Designing an antibody Fv against a PIN domain-containing protein

The surface this antibody covers on its target, a PIN domain-containing protein, includes the end of a helix, the loop and strand that follow it, parts of neighbouring helices and the acidic N-terminus. All structures and outcomes described here are model predictions, not experimental results.

The target sequence is: MNEERYLLDNNALSHLTAPQRSSTFFYDRCHLPSEIVYEAQGYPDANEFKNVEYPTTSRVLSHLSAVMATVPADDISLVNLYSNKGAADPMLIACALDGMEEAASHLWGPTWVVVSNDHAVRAKATELGVESCTREEFLAKTKDQWK

The starting design is: VH: EVQLVESGGGLVQPGGSLRLSCAASGFISVIQRDNWVRQAPGKGLEWVGEIRTILLRGTTHYAESVKGRFTISRDDSKNSLYLQMNSLKTEDTAVYYCARIVPNGKVKDGKRAYDMPWGQGTTVTVSS VL: DIVMTQTPLSLSVTPGQPASISCKSSQSLVHSDGKSYPNWVLQKPGQSPQRLIYEDSNDFSGVPDRFSGSGSGTDFTLKISRVEAEDVGVYYCMQARDHFTFGQGTKLEIK

The predicted pose of the binder on its target:
Amino acid sequence: MNEERYLLDNNALSHLTAPQRSSTFFYDRCHLPSEIVYEAQGYPDANEFKNVEYPTTSRVLSHLSAVMATVPADDISLVNLYSNKGAADPMLIACALDGMEEAASHLWGPTWVVVSNDHAVRAKATELGVESCTREEFLAKTKDQWK
Amino acid sequence: EVQLVESGGGLVQPGGSLRLSCAASGFISVIQRDNWVRQAPGKGLEWVGEIRTILLRGTTHYAESVKGRFTISRDDSKNSLYLQMNSLKTEDTAVYYCARIVPNGKVKDGKRAYDMPWGQGTTVTVSS
Amino acid sequence: DIVMTQTPLSLSVTPGQPASISCKSSQSLVHSDGKSYPNWVLQKPGQSPQRLIYEDSNDFSGVPDRFSGSGSGTDFTLKISRVEAEDVGVYYCMQARDHFTFGQGTKLEIK
Repeated sequence: MNEERYLLDNNALSHLTAPQRSSTFFYDRCHLPSEIVYEAQGYPDANEFKNVEYPTTSRVLSHLSAVMATVPADDISLVNLYSNKGAADPMLIACALDGMEEAASHLWGPTWVVVSNDHAVRAKATELGVESCTREEFLAKTKDQWK
Repeated sequence: EVQLVESGGGLVQPGGSLRLSCAASGFISVIQRDNWVRQAPGKGLEWVGEIRTILLRGTTHYAESVKGRFTISRDDSKNSLYLQMNSLKTEDTAVYYCARIVPNGKVKDGKRAYDMPWGQGTTVTVSS
Repeated sequence: DIVMTQTPLSLSVTPGQPASISCKSSQSLVHSDGKSYPNWVLQKPGQSPQRLIYEDSNDFSGVPDRFSGSGSGTDFTLKISRVEAEDVGVYYCMQARDHFTFGQGTKLEIK
């Protein structure tokens, strides 16, 4: 049984059907950073998204700060990720790092996968040892798991 | 595979200082917890302190028995961890080990086991 | 601090017989998946400590199948179904949720 945990951006979330978002798989394996939960308030089922929220704790914020410290000041593509796309994209990586730190406290834990079609997000994830995939890859690998 | 080698132990008088080194081989993970653990003769394992590294930032924590006397630092260019021990006491006599928690790539059913390599230890003797 | 309390502190076993070591933590060690993963360290005579990697897999990381860990919350057990001479040493339970803390150790000897 695949027990990967997925951190979804807005794009990945918007391509799930309502039955998929109400499935056991969604509640058990999919997670949304707090900023994505906030941005998704226009959905008819938005109140249910708190059940899959990855909460913004002080530890998550420490990881976010560390992620942003790896961004060179002169990198326009990563500066745009940092300043122009909102905090949600680098927050995906921060949440994954938080999940990895939690696993370190037990010497065991799930693999966290960032789901984003943004090349800069996936490149930063790879640089930092965080698993990532595109929305298309995510939907293909999980197609039989949305009961 | 990460391997750890401690050095710098020796004989020192009470009130003296020593600096221990832990050289790591292999890559540095962006998330790792580097620890010093000691074992007094005939006794169990006792945690001394740690540096928790998040991407290039480290925070240090110490056992109460060594706080204010011991300092942990690292040098990323040498992939090395250090323990500066000041104001040494006879009760600091022990074998000192470094141990590291790292994510490694061992994945089963979407879950990851973390490795915890230990070094061979270096002996510190504090005696008049 | 999370206190780890280990019993027994010494165990003498005839080769081929089972052994069992218990550990209690002062706080719950439940992981976010609702499970607890026991963490054990073995120090063989004259050697440095080494972690016994156990995680519900019988063939994970080269730990022999005769070793098994169990428990939840605050109660953990390490079992060896058939003790062999190579198993002698001191077994420590440990936790890493906060800083490391270790049990007192259980010395396993062969009769």

Binder residues carry HC for heavy chain or LC for light chain, and residues with no prefix are the target's. Numbering is sequential along each chain. Each mutant is built on and compared with the baseline, the best design so far.

What happens with HC G110P, A113P and Y114N, all in CDR-H3? HC Gly110 hydrogen-bonds to Thr111, HC Ala113 touches Trp108, and HC Tyr114 lies against Ala103, Ala104 and Leu107 while bonding to the backbones of Met100 and Leu107. Computed binding goes down sharply, and no reliable pose emerges. Proline cannot donate a backbone hydrogen bond and asparagine lacks the ring, so any of these changes could be responsible.

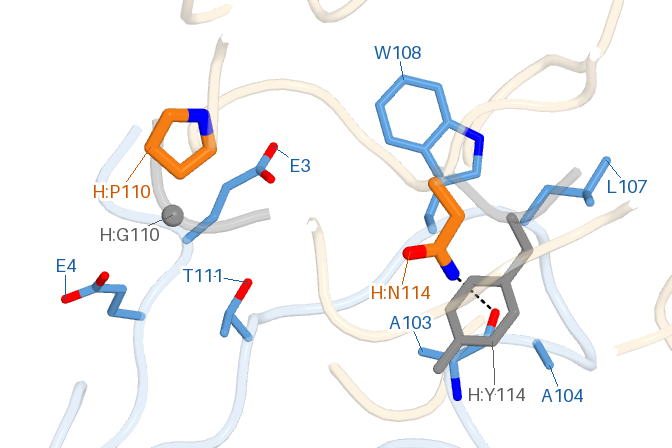
HC Y114N and G110P, with old side chains gray, new ones orange, and target residues including Ala104, Leu107 and Thr111 blue. Throughout, dashed lines are the polar contacts of just the one model drawn; some don't hold up in repeat predictions, and the text doesn't count them.

How do HC I101V, HC R112W and LC R97L fare? HC Ile101 contacts Leu107, HC Arg112 pairs backbones with Gly109, and LC Arg97 does so with Ser105 while touching His106. This mutant underperforms in silico. The tryptophan adds contact with Thr111, but the Ser105 bond disappears, as does the salt bridge from HC Lys111 to Glu3. Those polar losses may outweigh the gains.

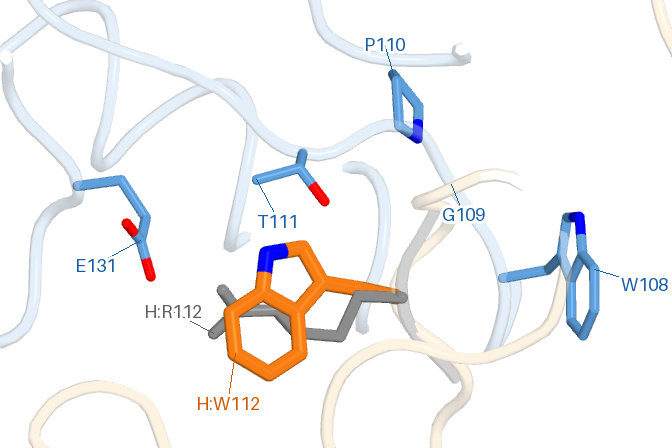
HC R112W beside Gly109, Thr111 and Glu131.

Do the conservative changes HC I31V and LC Y37F matter? HC Ile31 rests on Leu97 and Met100, and LC Tyr37 on Trp108. Computed binding goes down. The valine keeps both partners, whereas the phenylalanine only grazes Trp108 and LC Leu29 loses its bond to His106, which tentatively points to the light chain.

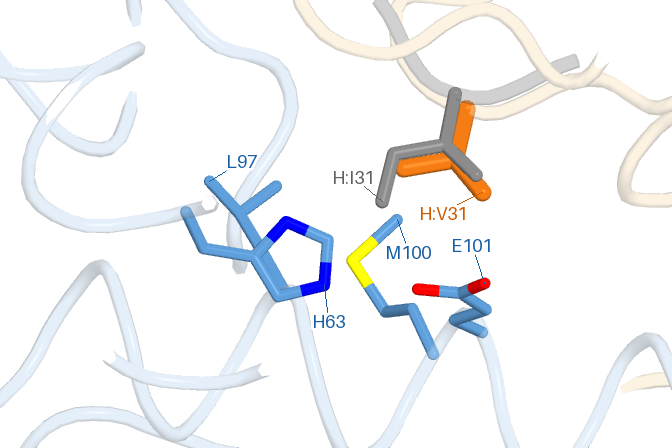
HC I31V near Leu97 and Met100.

What about HC R33K, D109R and G110S? HC Arg33 skims Ala104 and Ser105, while HC Asp109 and HC Gly110 pair backbones with Glu3 and Thr111, respectively. The combination underperforms in silico. Both pairings vanish, and the serine meets Asn2 instead. Glycine may permit a loop shape that residues with side chains adopt less easily.

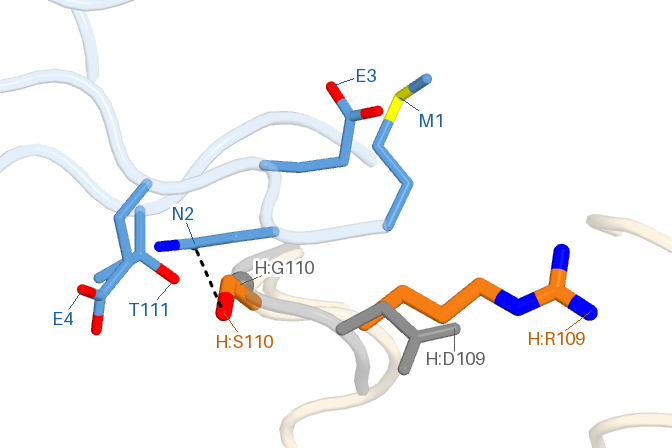
HC G110S and D109R with Asn2, Glu3 and Thr111.

Where do HC R57M, LC Y37T and LC A96D lead? HC Arg57 bonds to Ser65 and touches Ala66, LC Tyr37 meets Trp108, and LC Ala96 brushes Ser105. Computed binding goes far down, and the complex cannot be placed with confidence. Losing an aromatic ring or burying a charge could be costly, but there are no contacts to judge by.

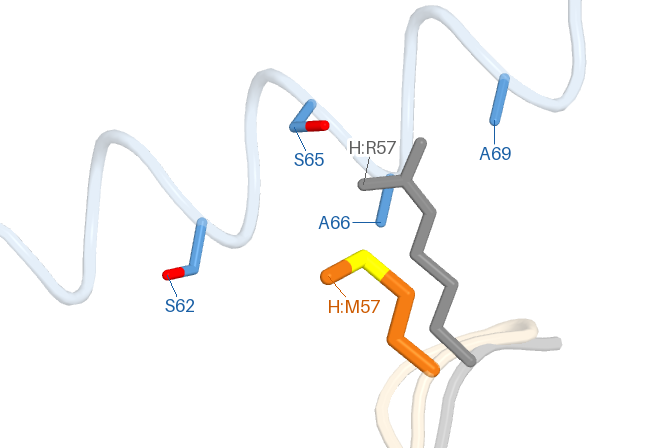
HC R57M near Ser62, Ser65 and Ala66.

What follows from HC K111R with LC R97T? HC Lys111 forms a salt bridge with Glu3 and lies along Trp108 and Gly109, while LC Arg97 engages Ser105 and His106. The pair outperforms the start in silico and becomes the baseline. HC Arg111 keeps the lysine's contacts and adds Pro110, and LC Thr97 preserves the Ser105 bond. Elsewhere, HC Arg52 gains a salt bridge to Glu101 and LC Ser32 a bond to Glu102, though CDR-H2 loses some packing. Arginine's broader charged group may suit this spot, but neither change is tested alone.

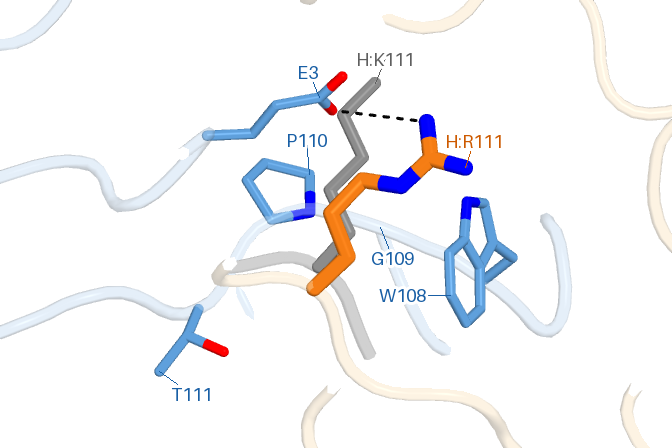
HC K111R among Glu3, Trp108, Gly109 and Pro110.

What if HC A113Y and LC E55I put more hydrophobic surface near Trp108? Both old residues only graze it in this baseline, and the alanine also skims Leu107. Computed binding goes down. Both new side chains do reach Trp108, but HC Arg111 slips off Gly109 and Pro110, suggesting that the added packing disturbs the neighbouring fit.

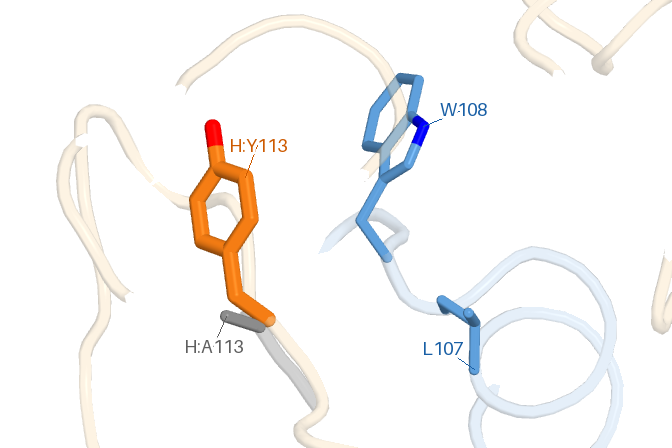
HC A113Y next to Leu107 and Trp108.

How does the interface respond to HC R111D, LC Y37V and LC E55D? HC Arg111 holds Glu3 and the stretch from Trp108 to Pro110, LC Tyr37 now touches His106 and Trp108, and LC Glu55 brushes Trp108. The mutant underperforms badly in silico. All three new residues contact Trp108, but the salt bridge is gone. A negative charge near Glu3 and the missing tyrosine ring probably both contribute.

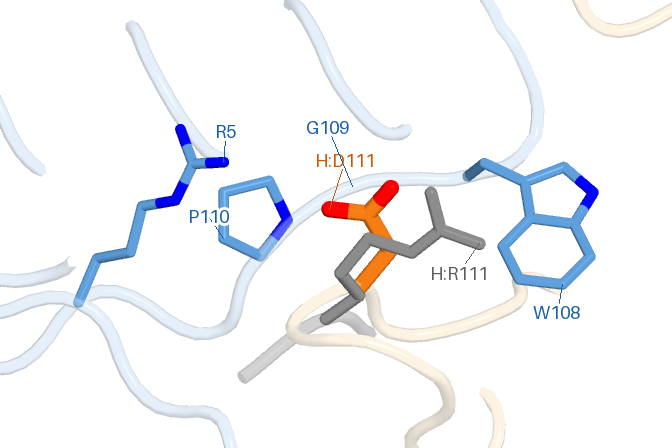
HC R111D near Arg5, Trp108 and Pro110, with the old binder overlaid on the new pose.

And HC D109E, HC R111E and LC E55I? The two heavy-chain residues engage Glu3, by backbone and by charge respectively, while LC Glu55 sits at the edge of Trp108. Computed binding goes down. LC Ile55 rests on Trp108, but HC Glu109 loses the backbone bond and HC Glu111 brings its negative charge close to Glu3. Repulsion is a likely part of the cost.

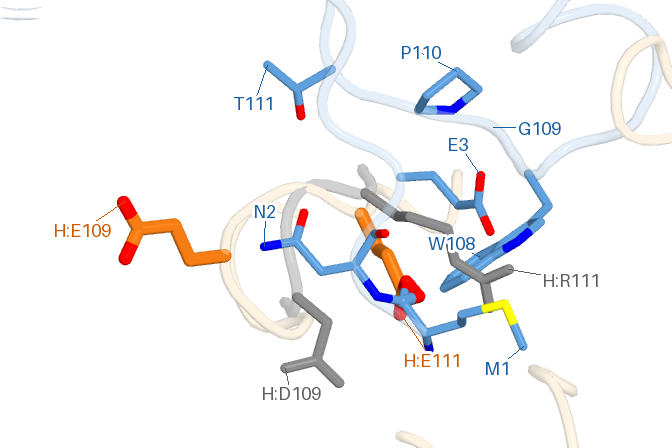
HC R111E and D109E with Asn2, Glu3 and Trp108.

What comes of HC M116G and LC D33Q? HC Met116 hardly reaches Leu107, and LC Asp33 has only faint contact with Arg5 and Pro110. Computed binding is essentially unchanged, so the baseline stays. The glutamine bonds to Arg5 and Gly99 and nestles against Glu102, Pro110 and Trp112. However, HC Arg52 loses its salt bridge and HC Tyr114 its bond to Met100, so gains and losses may cancel.

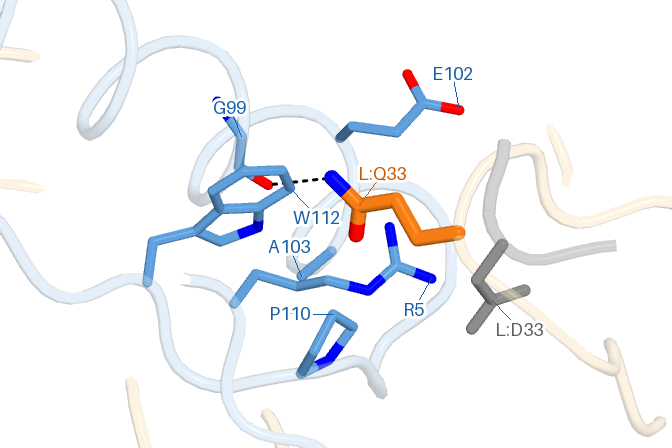
LC D33Q among Arg5, Gly99, Glu102 and Trp112.

How do HC L56F, HC R111H and LC Y54N compare with the baseline? HC Leu56 leans on Glu101, HC Arg111 pairs with Glu3, and the framework residue LC Tyr54 skims Trp108. Together they underperform in silico. The phenylalanine adds Ala104 and the asparagine bonds to the Leu107 backbone. The histidine keeps arginine's packing without its salt bridge, which suggests that positive charge matters here.

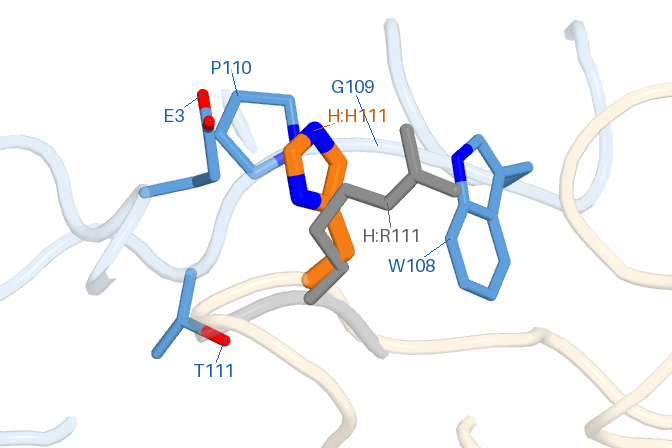
HC R111H beside Glu3, Trp108 and Pro110.

What is the effect of HC D109N, LC D33S and LC T97L? HC Asp109 pairs backbones with Glu3, LC Asp33 grazes Arg5 and Pro110, and LC Thr97 engages Ser105 and His106. Computed binding goes up, and all three changes enter the baseline. The Glu3 pairing survives, LC Leu97 adds a backbone bond to Ser105, LC Leu29 bonds to His106, and LC Ile53 and LC Glu55 settle against Trp108. Removing negative charges near an acidic surface may help. The same leucine appeared in an earlier, losing mutant, so its value may depend on its company.

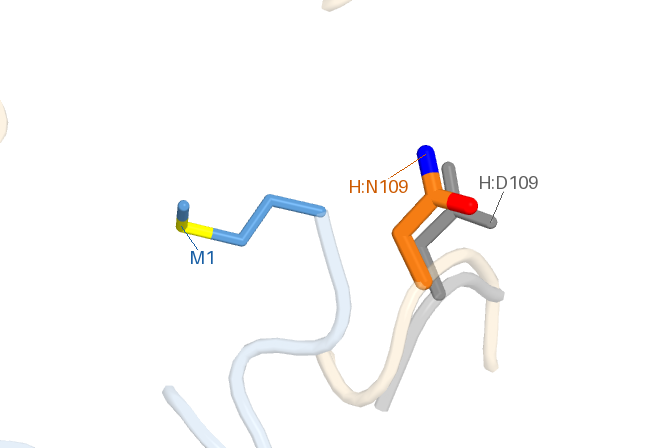
HC D109N shown with Met1.

What do LC Y37H and A96N do? LC Tyr37 lies against Trp108, and LC Ala96 just reaches Ala104 and Ser105. Computed binding goes down steeply. The histidine leaves Trp108, the asparagine gains no firm contact, and CDR-L1 loses its bonds to His106 and Glu102. A smaller ring and a bulkier CDR-L3 residue may together shift the light chain.

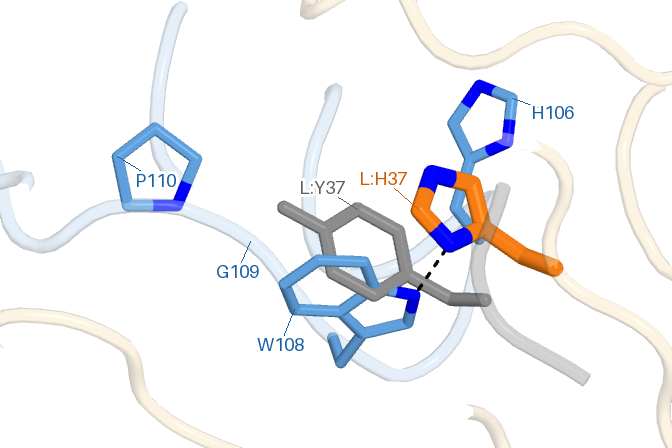
LC Y37H near His106, Trp108 and Pro110.

What if LC Y37H comes with HC L56F and LC K35Y instead? LC Tyr37 touches Trp108, HC Leu56 touches Glu101, and LC Lys35 forms a salt bridge with Glu3. This mutant underperforms in silico, though less severely. The phenylalanine stays on Glu101 and both new light-chain rings meet Trp108, but the salt bridge goes, and LC Ile53 and LC Glu55 lose Trp108. The milder drop hints that LC A96N contributed to the previous one.

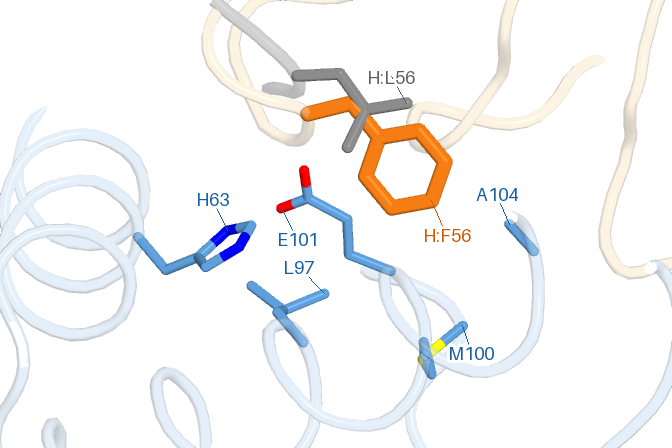
HC L56F beside Met100, Glu101 and Ala104.

Which way do HC G110A and LC A96R move the design? HC Gly110 bonds through its backbone to Thr111, and LC Ala96 sits lightly by Ala104 and Ser105. Computed binding goes down heavily, leaving no trustworthy pose. Both positions may have little spare room, although this pair cannot separate their effects.

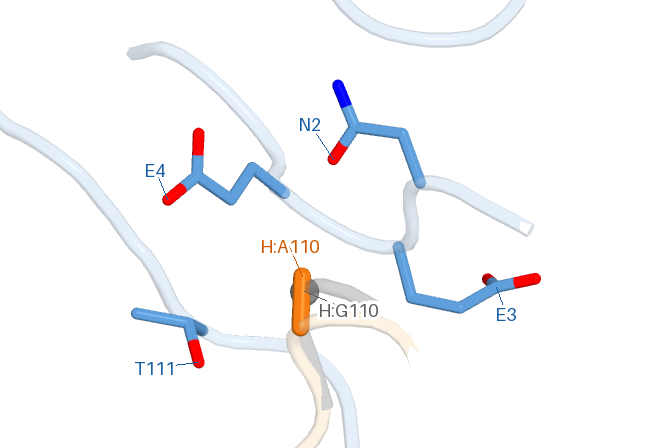
HC G110A with Asn2, Glu3 and Thr111.

How about HC N109L, HC Y114E and LC A96S? HC Asn109 pairs with Glu3, HC Tyr114 spans Met100, Ala103, Ala104 and Leu107, and LC Ala96 borders Ser105. In silico, the mutant underperforms by a wide margin. The leucine keeps the Glu3 bond and the serine gains bonds to His106, but the glutamate retains only Leu107, and CDR-L1 loses contacts with His106. Replacing a ring with a charge on this nonpolar patch is a plausible cause.

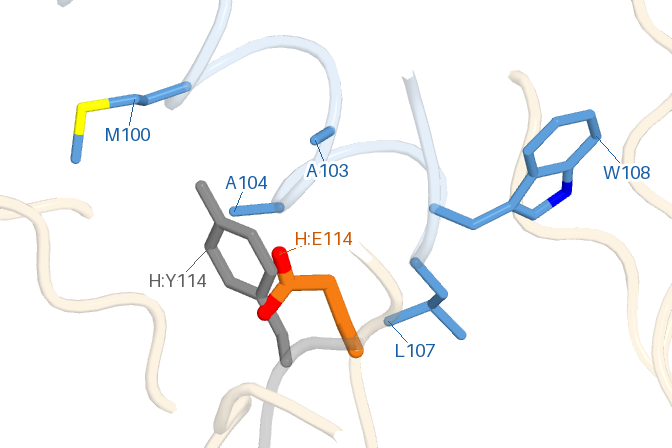
HC Y114E among Met100, Ala103, Ala104 and Leu107.

What results from HC N109T, LC S32L and LC F60L? HC Asn109 bonds to Glu3, LC Ser32 bonds to Glu102, and LC Phe60 rests on Trp108. Computed binding goes down a long way. The threonine preserves its backbone bond, but LC Leu32 trades Glu102 for the target's Tyr54 and Pro55, and LC Leu60 finds no lasting partner. The light-chain losses seem the likelier explanation.

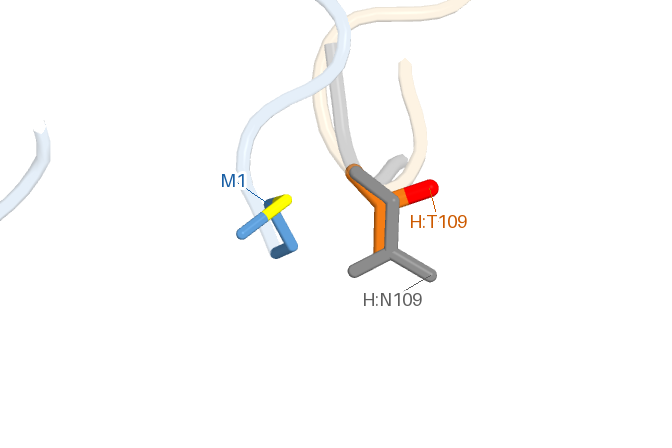
HC N109T shown with Met1.

The best design overall carries HC D109N, HC K111R, LC D33S and LC R97L, the last by way of threonine. It far outperforms the start in silico, with moderate confidence in its predicted interface.

Its sequence is: VH: EVQLVESGGGLVQPGGSLRLSCAASGFISVIQRDNWVRQAPGKGLEWVGEIRTILLRGTTHYAESVKGRFTISRDDSKNSLYLQMNSLKTEDTAVYYCARIVPNGKVKNGRRAYDMPWGQGTTVTVSS VL: DIVMTQTPLSLSVTPGQPASISCKSSQSLVHSSGKSYPNWVLQKPGQSPQRLIYEDSNDFSGVPDRFSGSGSGTDFTLKISRVEAEDVGVYYCMQALDHFTFGQGTKLEIK

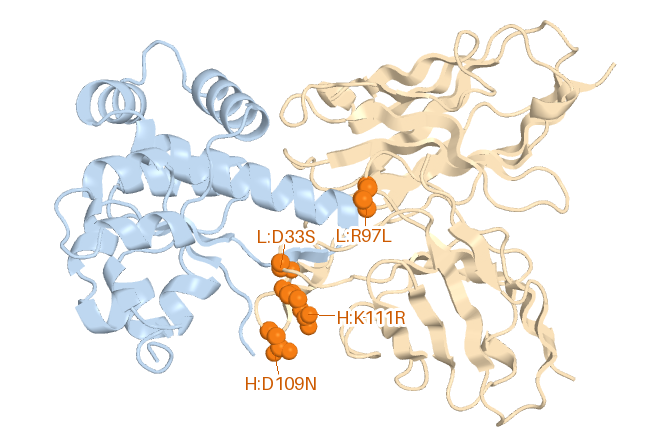
The whole final complex, with the target pale blue, the binder pale orange and side chains that differ from the start as orange spheres.

The predictions favor a binder that grips the stretch from Met100 to Thr111 with both chains. CDR-H3 supplies backbone bonds from HC positions 109, 110, 112 and 114 to Glu3, Thr111, Gly109 and Leu107, respectively. It does best with glycine at HC 110, arginine at HC 111 and tyrosine at HC 114. LC Tyr37 and LC Phe60 offer aromatic rings to Trp108, LC Leu97 holds Ser105 and His106, and the hydrophobic HC Val30, HC Ile31 and HC Leu55 cover the helical patch around Leu97 and Leu128.

Around that core, the predictions favor positive or neutral polar partners for the target's glutamates: HC Arg52 and HC Arg57 for Glu101, HC Arg112 for Glu131, LC Ser32 for Glu102, and LC Lys35 and HC Asn109 for Glu3. They argue against an acid at HC 111, anything larger than alanine at LC 96, replacing HC Gly110 or the tyrosines at HC 114 and LC 37, and adding packing at the expense of existing polar bonds. Because every mutant combines changes, each of these preferences remains an inference.